Nanobody variants against a LAGLIDADG homing endonuclease domain-containing protein

Target, from candidate-phyla bacteria: MLSDNQSDADNQQERPSIENIPEDTGWYLSGFTDGEGSFNVSTINRNKDFKTGWKIALSFNISQRDTTVLNLFQKTLQCGTFRKRKDGVTYYEVRRIDDLQNTVIPFFERFILKSVSKRKQFEIFREILQIVAQKEHLTTNGLKKIFLLRQTIVVGRKRKYTLEQILSRSHIRNPQRLHA

Starting nanobody, numbered sequentially rather than by an antibody scheme: QVQLVETGGGLVQAGGSLRLSCAASGRTFSEYYMAWFRQAPGTEREFVALIFLYLTTYYADSVKGRFVISRDNDKNMAYLQMNSLKSEDTAIYYCGATRRYVTNLSDLRNGVDYWGQGTQVTVSS

The predicted pose of the binder on its target:
């Protein structure tokens, strides 16, 4: 049976080298992300499917009708997938935790976003990604941190929901107190 | 360029408490994760606590539940509240700053961009 019995050298070659990305390409894509990119954190009520009743989905994405720049993102980052909508818009998306942690995050650490609101969105995304990558979102405390962090994005994009409104939609507000 | 200065160290009896402060110079403090490390004689500098920009914190197992890391971005300060101190907590405590994402906490020490000069904490029995 072929097992993935890899050497240390193979592990060193699994990721693109951010240092080797040409500066003109890197800064172009960072500038494009300032205007058109999104770092999304989706919280989905899945009472049946998860301990907490919530699924956390993370993505970096860009949508365009013309796929030229989307192809450049995929070629440069060596990860991500395309999704085409019915209306002809195509999304370039990076959703795998490994690709987000080891390619997307380091890319924007080198090619820093300049828009204040986009940079804050990215920084919040980084904290939530750490919580999810450490599997802490499977606990009450970790999930609460994620919702609180999402609330702070409101400063840059005027959200309607307060922290209390977001927390009131959680199935795990005080489960033990109701019965203990 | 960020400069870090630790204060608040000293001699304390076992079971006691100390609060360490880390003052940062520079207007970009709010862009750095802040960490505390410690080093006893003859050992390598070991991780104690880490705080991200907003809410997320991590602790070494040996201090979890006893130490609390915090930060105040308006004052450019990071803090380490140390409670229920033990003789094994005796060390030089260092404040560190990094902008790098922490994939693996065991690698954090090598990813620190700026270190303070350290402050001595001595816990007597």
């Amino acid at each position: 049976m072929l097992s993935d019995n890899q050497s240390d050298a193979d592990n060193q070659q699994e990721r693109p080298s951010i240092e080797n990305i040409p500066e003109d390409t890197g800064w172009y894509l960072s500038g494009f992300t300032d205007g058109e990119g999104s770092f999304n954190v989706s919280t989905i009520n899945r009472n049946k499917d998860f301990k907490t009743g919530w699924k956390i989905a993370l993505s970096f994405n860009i949508s365009q009708r013309d796929t030229t720049v989307l192809n450049l993102f995929q070629k440069t980052l060596q990860c991500g997938t395309f999704r085409k909508r019915k209306d002809g818009v195509t999304y370039y998306e990076v959703r795998r935790i490994d690709d987000l942690q080891n390619t997307v995050i380091p890319f924007f650490e080198r090619f820093i976003l300049k828009s204040v609101s986009k940079r804050k969105q990215f920084e919040i995304f980084r904290e939530i990604l750490q919580i999810v990558a450490q599997k802490e979102h499977l606990t009450t405390n970790g999930l609460k941190k994620i919702f609180l962090l999402r609330q702070t994005i409101v400063v840059g994009r005027k959200r309607k929901y307060t922290l209390e409104q977001i927390l009131s939609r959680s199935h795990i507000r005080n489960p033990q107190r109701l019965h203990a | 360029q960020v400069q870090l200065v630790e204060t608040g160290g000293g001699l304390v009896q076992a079971g006691g408490s100390l609060r360490l402060s880390c003052a940062a110079s520079g207007r970009t403090f709010s862009e750095y994760y802040m960490a505390w490390f410690r080093q006893a004689p003859g050992t390598e500098r070991e991780f104690v606590a880490l705080i991200f920009l907003y809410l997320t914190t991590y602790y070494a197992d040996s201090v979890k539940g006893r130490f609390v890391i915090s930060r105040d971005n308006d004052k450019n300060m990071a803090y380490l509240q140390m409670n229920s101190l033990k003789s094994e907590d005796t060390a030089i405590y260092y404040c560190g700053a990094t902008r790098r994402y922490v994939t693996n906490l065991s690698d954090l020490r090598n990813g620190v961009d700026y270190w303070g000069q350290g402050t001595q904490v001595t816990v007597s029995s």

All structures and binding outcomes here are computational predictions, not measurements.

1. Q: What does T103G, in CDR3, do to the starting nanobody?

A: Predicted affinity stays about level, so the start remains the current lead. Thr103 only grazes the target's Gln101 and Gln134, and glycine makes no lasting contact. The neighboring binder residues Tyr101 and Val102 lose backbone-mediated hydrogen bonds with target Gln130, at no evident cost.

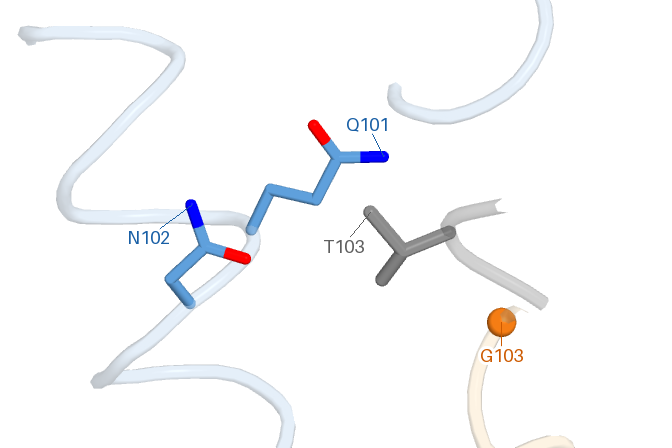
T103G near target Gln101 and Asn102, with the old side chain gray, the new one orange and target residues blue. The close-ups each come from a single predicted structure, whose polar contacts are dashed; some don't hold up in repeat predictions, and the text doesn't count them.

2. Q: How does R100Y, also in CDR3, fare?

A: It is predicted to bind far worse and is dropped. Arg100 merely brushes the target's Glu109 and Arg126, and the tyrosine variant cannot be placed reliably. Such faint contacts do not explain the loss; the arginine may help shape the loop.

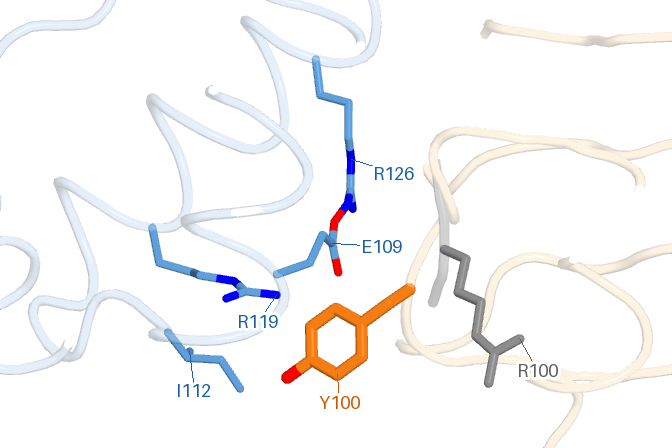
R100Y near target Glu109, Ile112, Arg119 and Arg126.

3. Q: What follows from pairing Y54L in CDR2 with Y101F in CDR3?

A: The pair underperforms in silico and is not kept. Tyr54 lies against target Glu123, Ile124, Glu127 and Leu149. Tyr101 sits among target Gln101, Ile105, Arg126, Leu129 and Gln130, hydrogen-bonding to both glutamines. Each substitution removes a hydroxyl, but with no dependable pose, neither can be singled out.

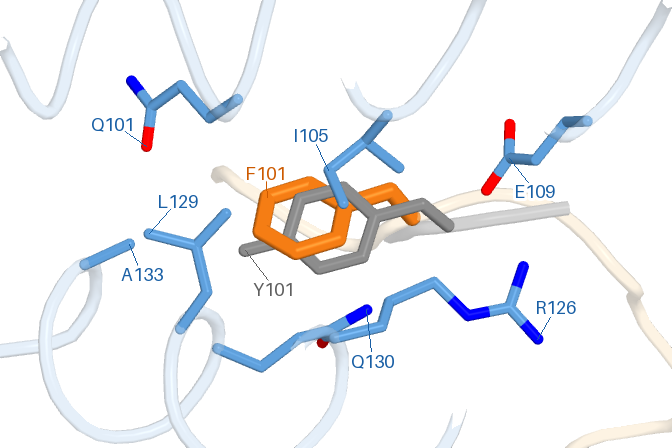
Y101F among target Gln101, Ile105, Arg126, Leu129 and Gln130.

4. Q: What about E31D in CDR1 with T56W in CDR2?

A: Predicted binding is essentially unchanged, and the lead stands. Glu31 forms a salt bridge with target Arg119, whereas the shorter Asp31 sits near the like-charged Glu123. Trp56 gives up threonine's side-chain hydrogen bond to target Glu127, but covers Gln130 and Ile131 and bonds to Glu136. The pose shifts, and gains and losses may cancel.

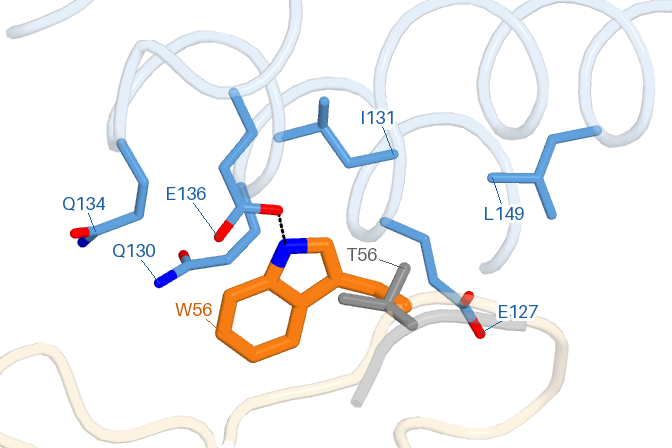
T56W beside target Glu127, Gln130, Ile131 and Glu136.

5. Q: How do L55G and Y58R perform together in CDR2?

A: Predicted affinity rises, and this variant becomes the current lead. Gly55 sheds leucine's contacts with target Leu148 and Leu149 and its backbone bond to Glu127. Arg58 turns tyrosine's hydrogen bond with target Glu136 into a salt bridge and bonds to the Gln130 backbone. The charge pairing plausibly helps, though neither substitution is tested alone.

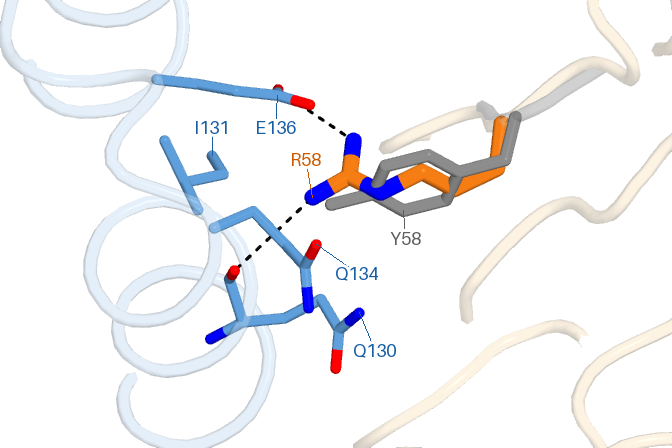
Y58R beside target Gln130, Ile131, Gln134 and Glu136.

6. Q: What happens when Y54F and T56N are added?

A: They are predicted to diminish binding and are discarded. Phe54 touches more of the target than tyrosine, adding Lys120, Glu123 and Leu149. Asn56 trades threonine's side-chain hydrogen bond to target Glu127 for one to Lys145, and binder Tyr101 loses its bond to Gln130. The lost bonds may outweigh the added packing.

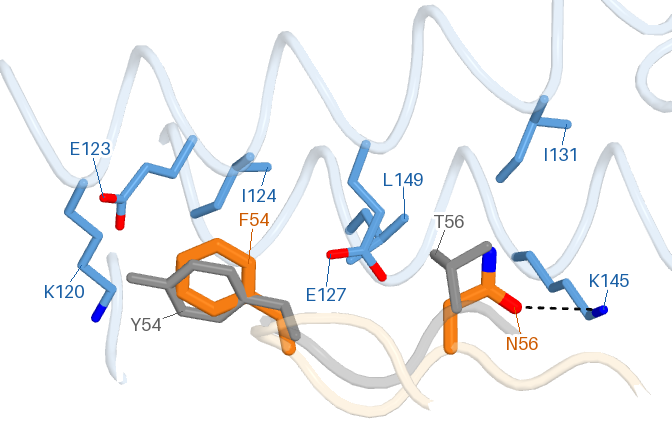
Y54F and T56N near target Ile124, Glu127, Lys145 and Leu149.

7. Q: What is the effect of F52Y in CDR2?

A: The variant is predicted to bind worse, so Phe52 stays. Phenylalanine rests against target Glu127 and Gln130; tyrosine leaves Gln130 and hydrogen-bonds to Arg126. The pose moves, and binder Arg58 loses its bond to the Gln130 backbone, suggesting that the new hydroxyl is satisfied at its neighbors' expense.

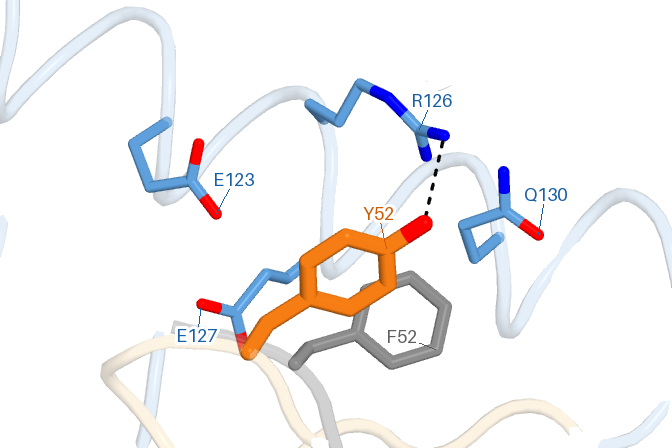
F52Y near target Glu123, Arg126, Glu127 and Gln130.

8. Q: How does the combination of G55N and T103S compare?

A: It performs much like the lead in silico and is not adopted. Asn55, like glycine, hardly reaches the target. Ser103 loses threonine's contact with target Gln101 and only skims Glu109. Elsewhere, binder Tyr54 gains a backbone bond to Lys145 while Tyr101 slips off Ile105. Both substituted positions appear tolerant.

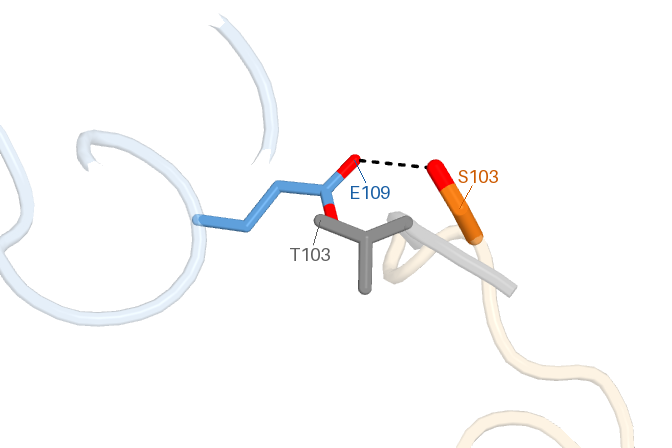
T103S near target Glu109, with the old binder laid onto the new pose.

9. Q: What does Y54L do alone?

A: Predicted affinity falls, and Tyr54 is retained. Leucine preserves the contacts with target Ile124 and Glu127, including the backbone hydrogen bond, and adds Leu149. These contacts offer no clear reason for the decline.

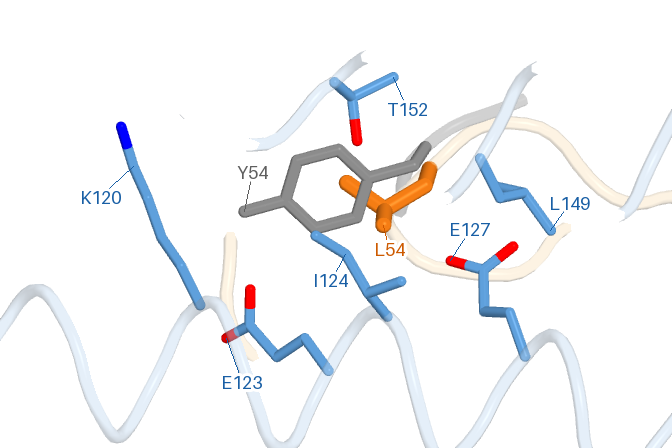
Y54L near target Ile124, Glu127 and Leu149.

10. Q: What comes of R58F?

A: It outperforms the lead in silico and replaces it. Arginine's salt bridge to target Glu136 and bond to the Gln130 backbone disappear, while phenylalanine spreads across Gln130, Ile131, Gln134 and Glu136. Binder Leu105 also meets Gln134. This patch seems to reward nonpolar coverage, including Ile131, over charge pairing.

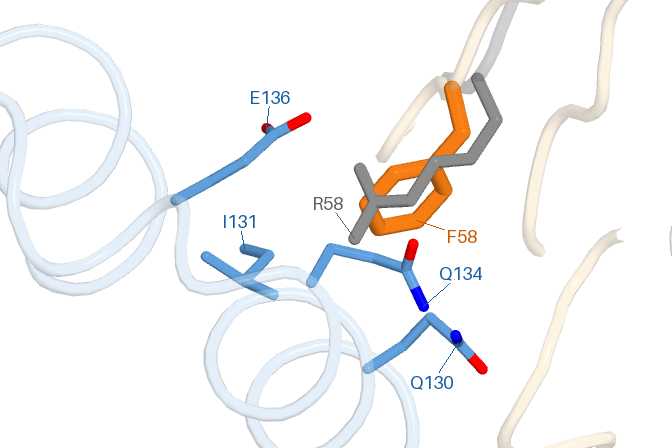
R58F beside target Gln130, Ile131, Gln134 and Glu136.

11. Q: With Phe58 in place, how does Y54L fare?

A: It is predicted to bind worse and is set aside. Leucine gains target Leu149, loses Lys120 and keeps Glu123, Ile124 and Glu127. Farther away, the binder gains some hydrogen bonds, but Val102 and Thr103 lose backbone bonds to target Gln130 and Gln134. No single change clearly explains the result.

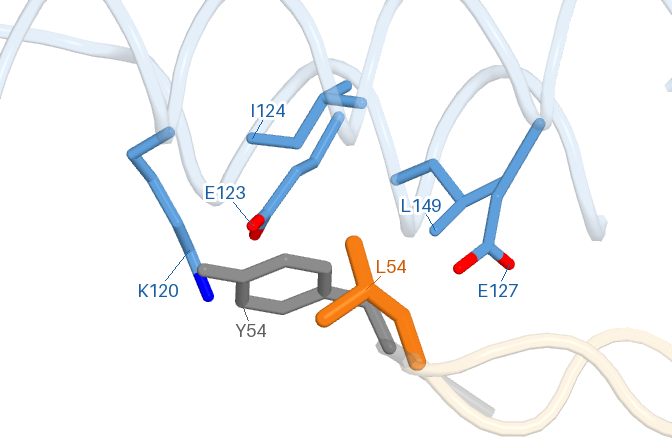
Y54L near target Lys120, Glu123, Ile124, Glu127 and Leu149.

12. Q: What does Y101F do by itself?

A: Predicted affinity falls sharply, and the lead is unchanged. Tyr101 hydrogen-bonds to target Gln101, with its ring among Ile105, Arg126, Leu129 and Gln130 and its backbone bonded to Glu109. The phenylalanine variant has no trustworthy pose. Only the hydroxyl differs, so it probably helps anchor this lead.

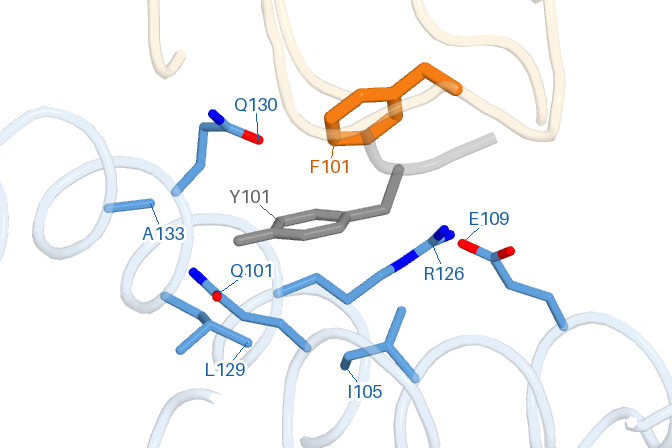
Y101F laid onto the earlier pose, among target Gln101, Ile105, Arg126, Leu129 and Gln130.

13. Q: What if F52R accompanies Y101F?

A: The pair underperforms badly in silico and is rejected. Arginine replaces the ring resting on target Glu127 and Gln130, position 101 loses the hydroxyl that meets target Gln101, and no reliable complex emerges. Y101F alone is already very costly, so the arginine's own effect is unknown.

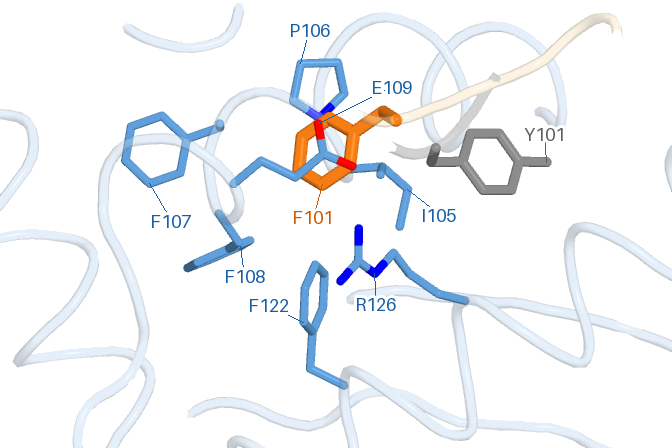
Y101F laid onto the earlier pose, near target Ile105, Glu109, Phe122 and Arg126.

14. Q: How does Y33W in CDR1 perform?

A: It is predicted to diminish binding greatly and is left out. Tyr33 leans against target Arg126 and hydrogen-bonds to it. The tryptophan variant's placement is uncertain, but its larger ring may not fit here.

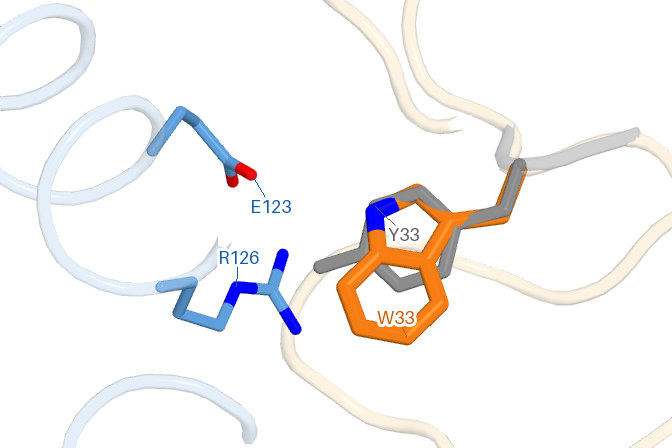
Y33W laid onto the earlier pose, near target Glu123 and Arg126.

15. Q: What does F52Y do alongside Phe58?

A: It is predicted to boost binding, giving a new lead. Tyrosine keeps phenylalanine's contacts with target Glu127 and Gln130 and adds a hydrogen bond to Gln130, while binder Tyr33 reaches Glu123. In variant 7, with Arg58, the same residue bonded to Arg126 and the pose shifted. Its value evidently depends on its neighbors.

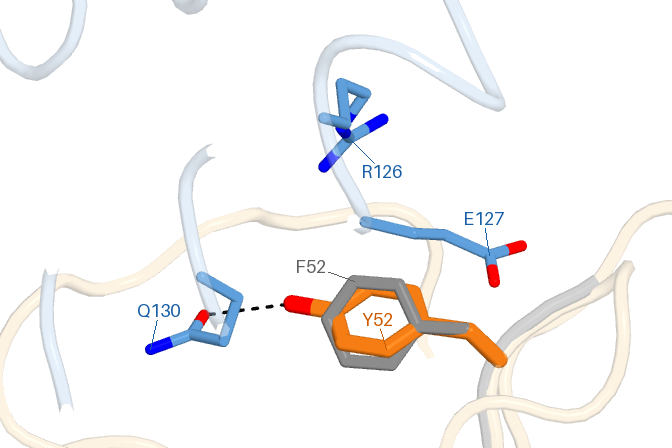
F52Y beside target Arg126, Glu127 and Gln130.

16. Q: What results from Y33P together with Y54L?

A: The variant is predicted to bind better and takes over as the current lead. Pro33 gives up tyrosine's hydrogen bonds to target Glu123 and Arg126, scarcely touching the latter. Leu54 again exchanges target Lys120 for Leu149. The contacts do not explain the gain. Y54L alone underperformed in earlier leads, so proline or the changed surroundings may matter, but neither is isolated.

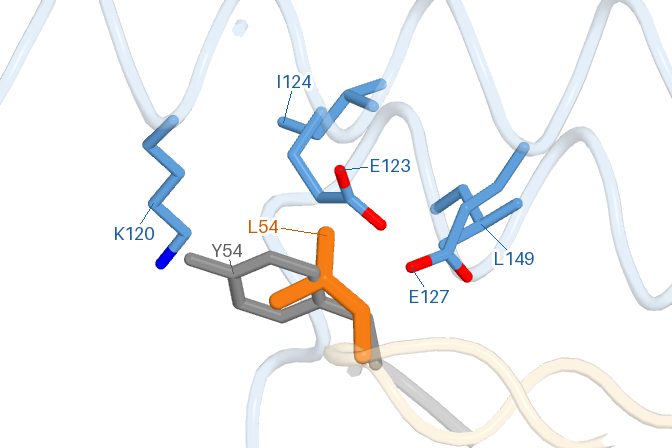
Y54L near target Lys120, Glu123, Ile124, Glu127 and Leu149.

17. Q: How do Y52H and Y101A fare together?

A: Predicted affinity drops steeply, and both are discarded. Histidine replaces a tyrosine that spans target Arg126, Glu127 and Gln130, while alanine removes the ring seated by target Ile105 and Leu129. No credible pose remains. Emptying that site is a likely cause, though histidine may contribute.

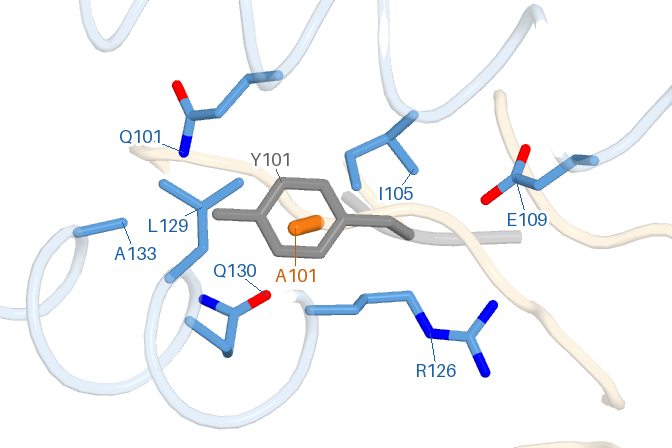
Y101A among target Gln101, Ile105, Arg126, Leu129 and Gln130.

18. Q: What is the effect of G55R with Y101F?

A: Predicted binding holds roughly steady, so the lead is kept. Arg55, like glycine, only brushes target Glu127. Phe101 loses the bonds to target Gln101 and Glu109 and the contact with Arg126, yet stays against Gln101, Ile105, Leu129 and Gln130. Unlike in variant 12, the hydroxyl is dispensable, perhaps owing to the intervening substitutions or to Arg55.

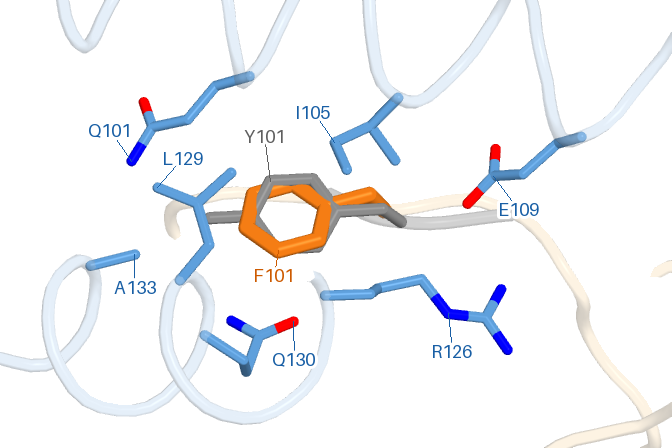
Y101F among target Gln101, Ile105, Glu109, Leu129 and Gln130.

The best design overall is variant 16, carrying Y33P, F52Y, Y54L, L55G and Y58F. It has a confidently modelled interface and is predicted to bind far better than the start.

Final sequence: QVQLVETGGGLVQAGGSLRLSCAASGRTFSEYPMAWFRQAPGTEREFVALIYLLGTTFYADSVKGRFVISRDNDKNMAYLQMNSLKSEDTAIYYCGATRRYVTNLSDLRNGVDYWGQGTQVTVSS

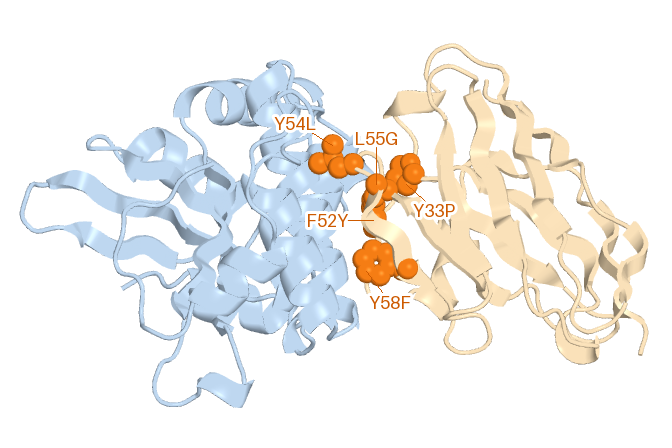
The final complex, with the target pale blue, the binder pale orange and side chains that differ from the start as orange spheres.

The predictions favor a binder that covers the target's helical surface around Arg126, Glu127 and Gln130 with CDR2 and CDR3. Binder position 101 wants an aromatic ring beside target Ile105 and Leu129, most dependably tyrosine, which also bonds to target Gln101. Position 58 does best with phenylalanine across target Gln130, Ile131, Gln134 and Glu136, and in that setting position 52 prefers tyrosine bonded to Gln130.

Target Glu127 holds the backbone of binder residues 53 and 54 and the side chain of Thr56. Position 54 supplies a bulky, largely nonpolar side chain near target Ile124; leucine is favored only in the design that also has Pro33 and Tyr52. Positions 55 and 103 appear forgiving.

The predictions argue against tryptophan at binder position 33, tyrosine in place of Arg100, and removing the ring at 101. They also caution against assuming that a substitution behaves the same way once its neighbors change.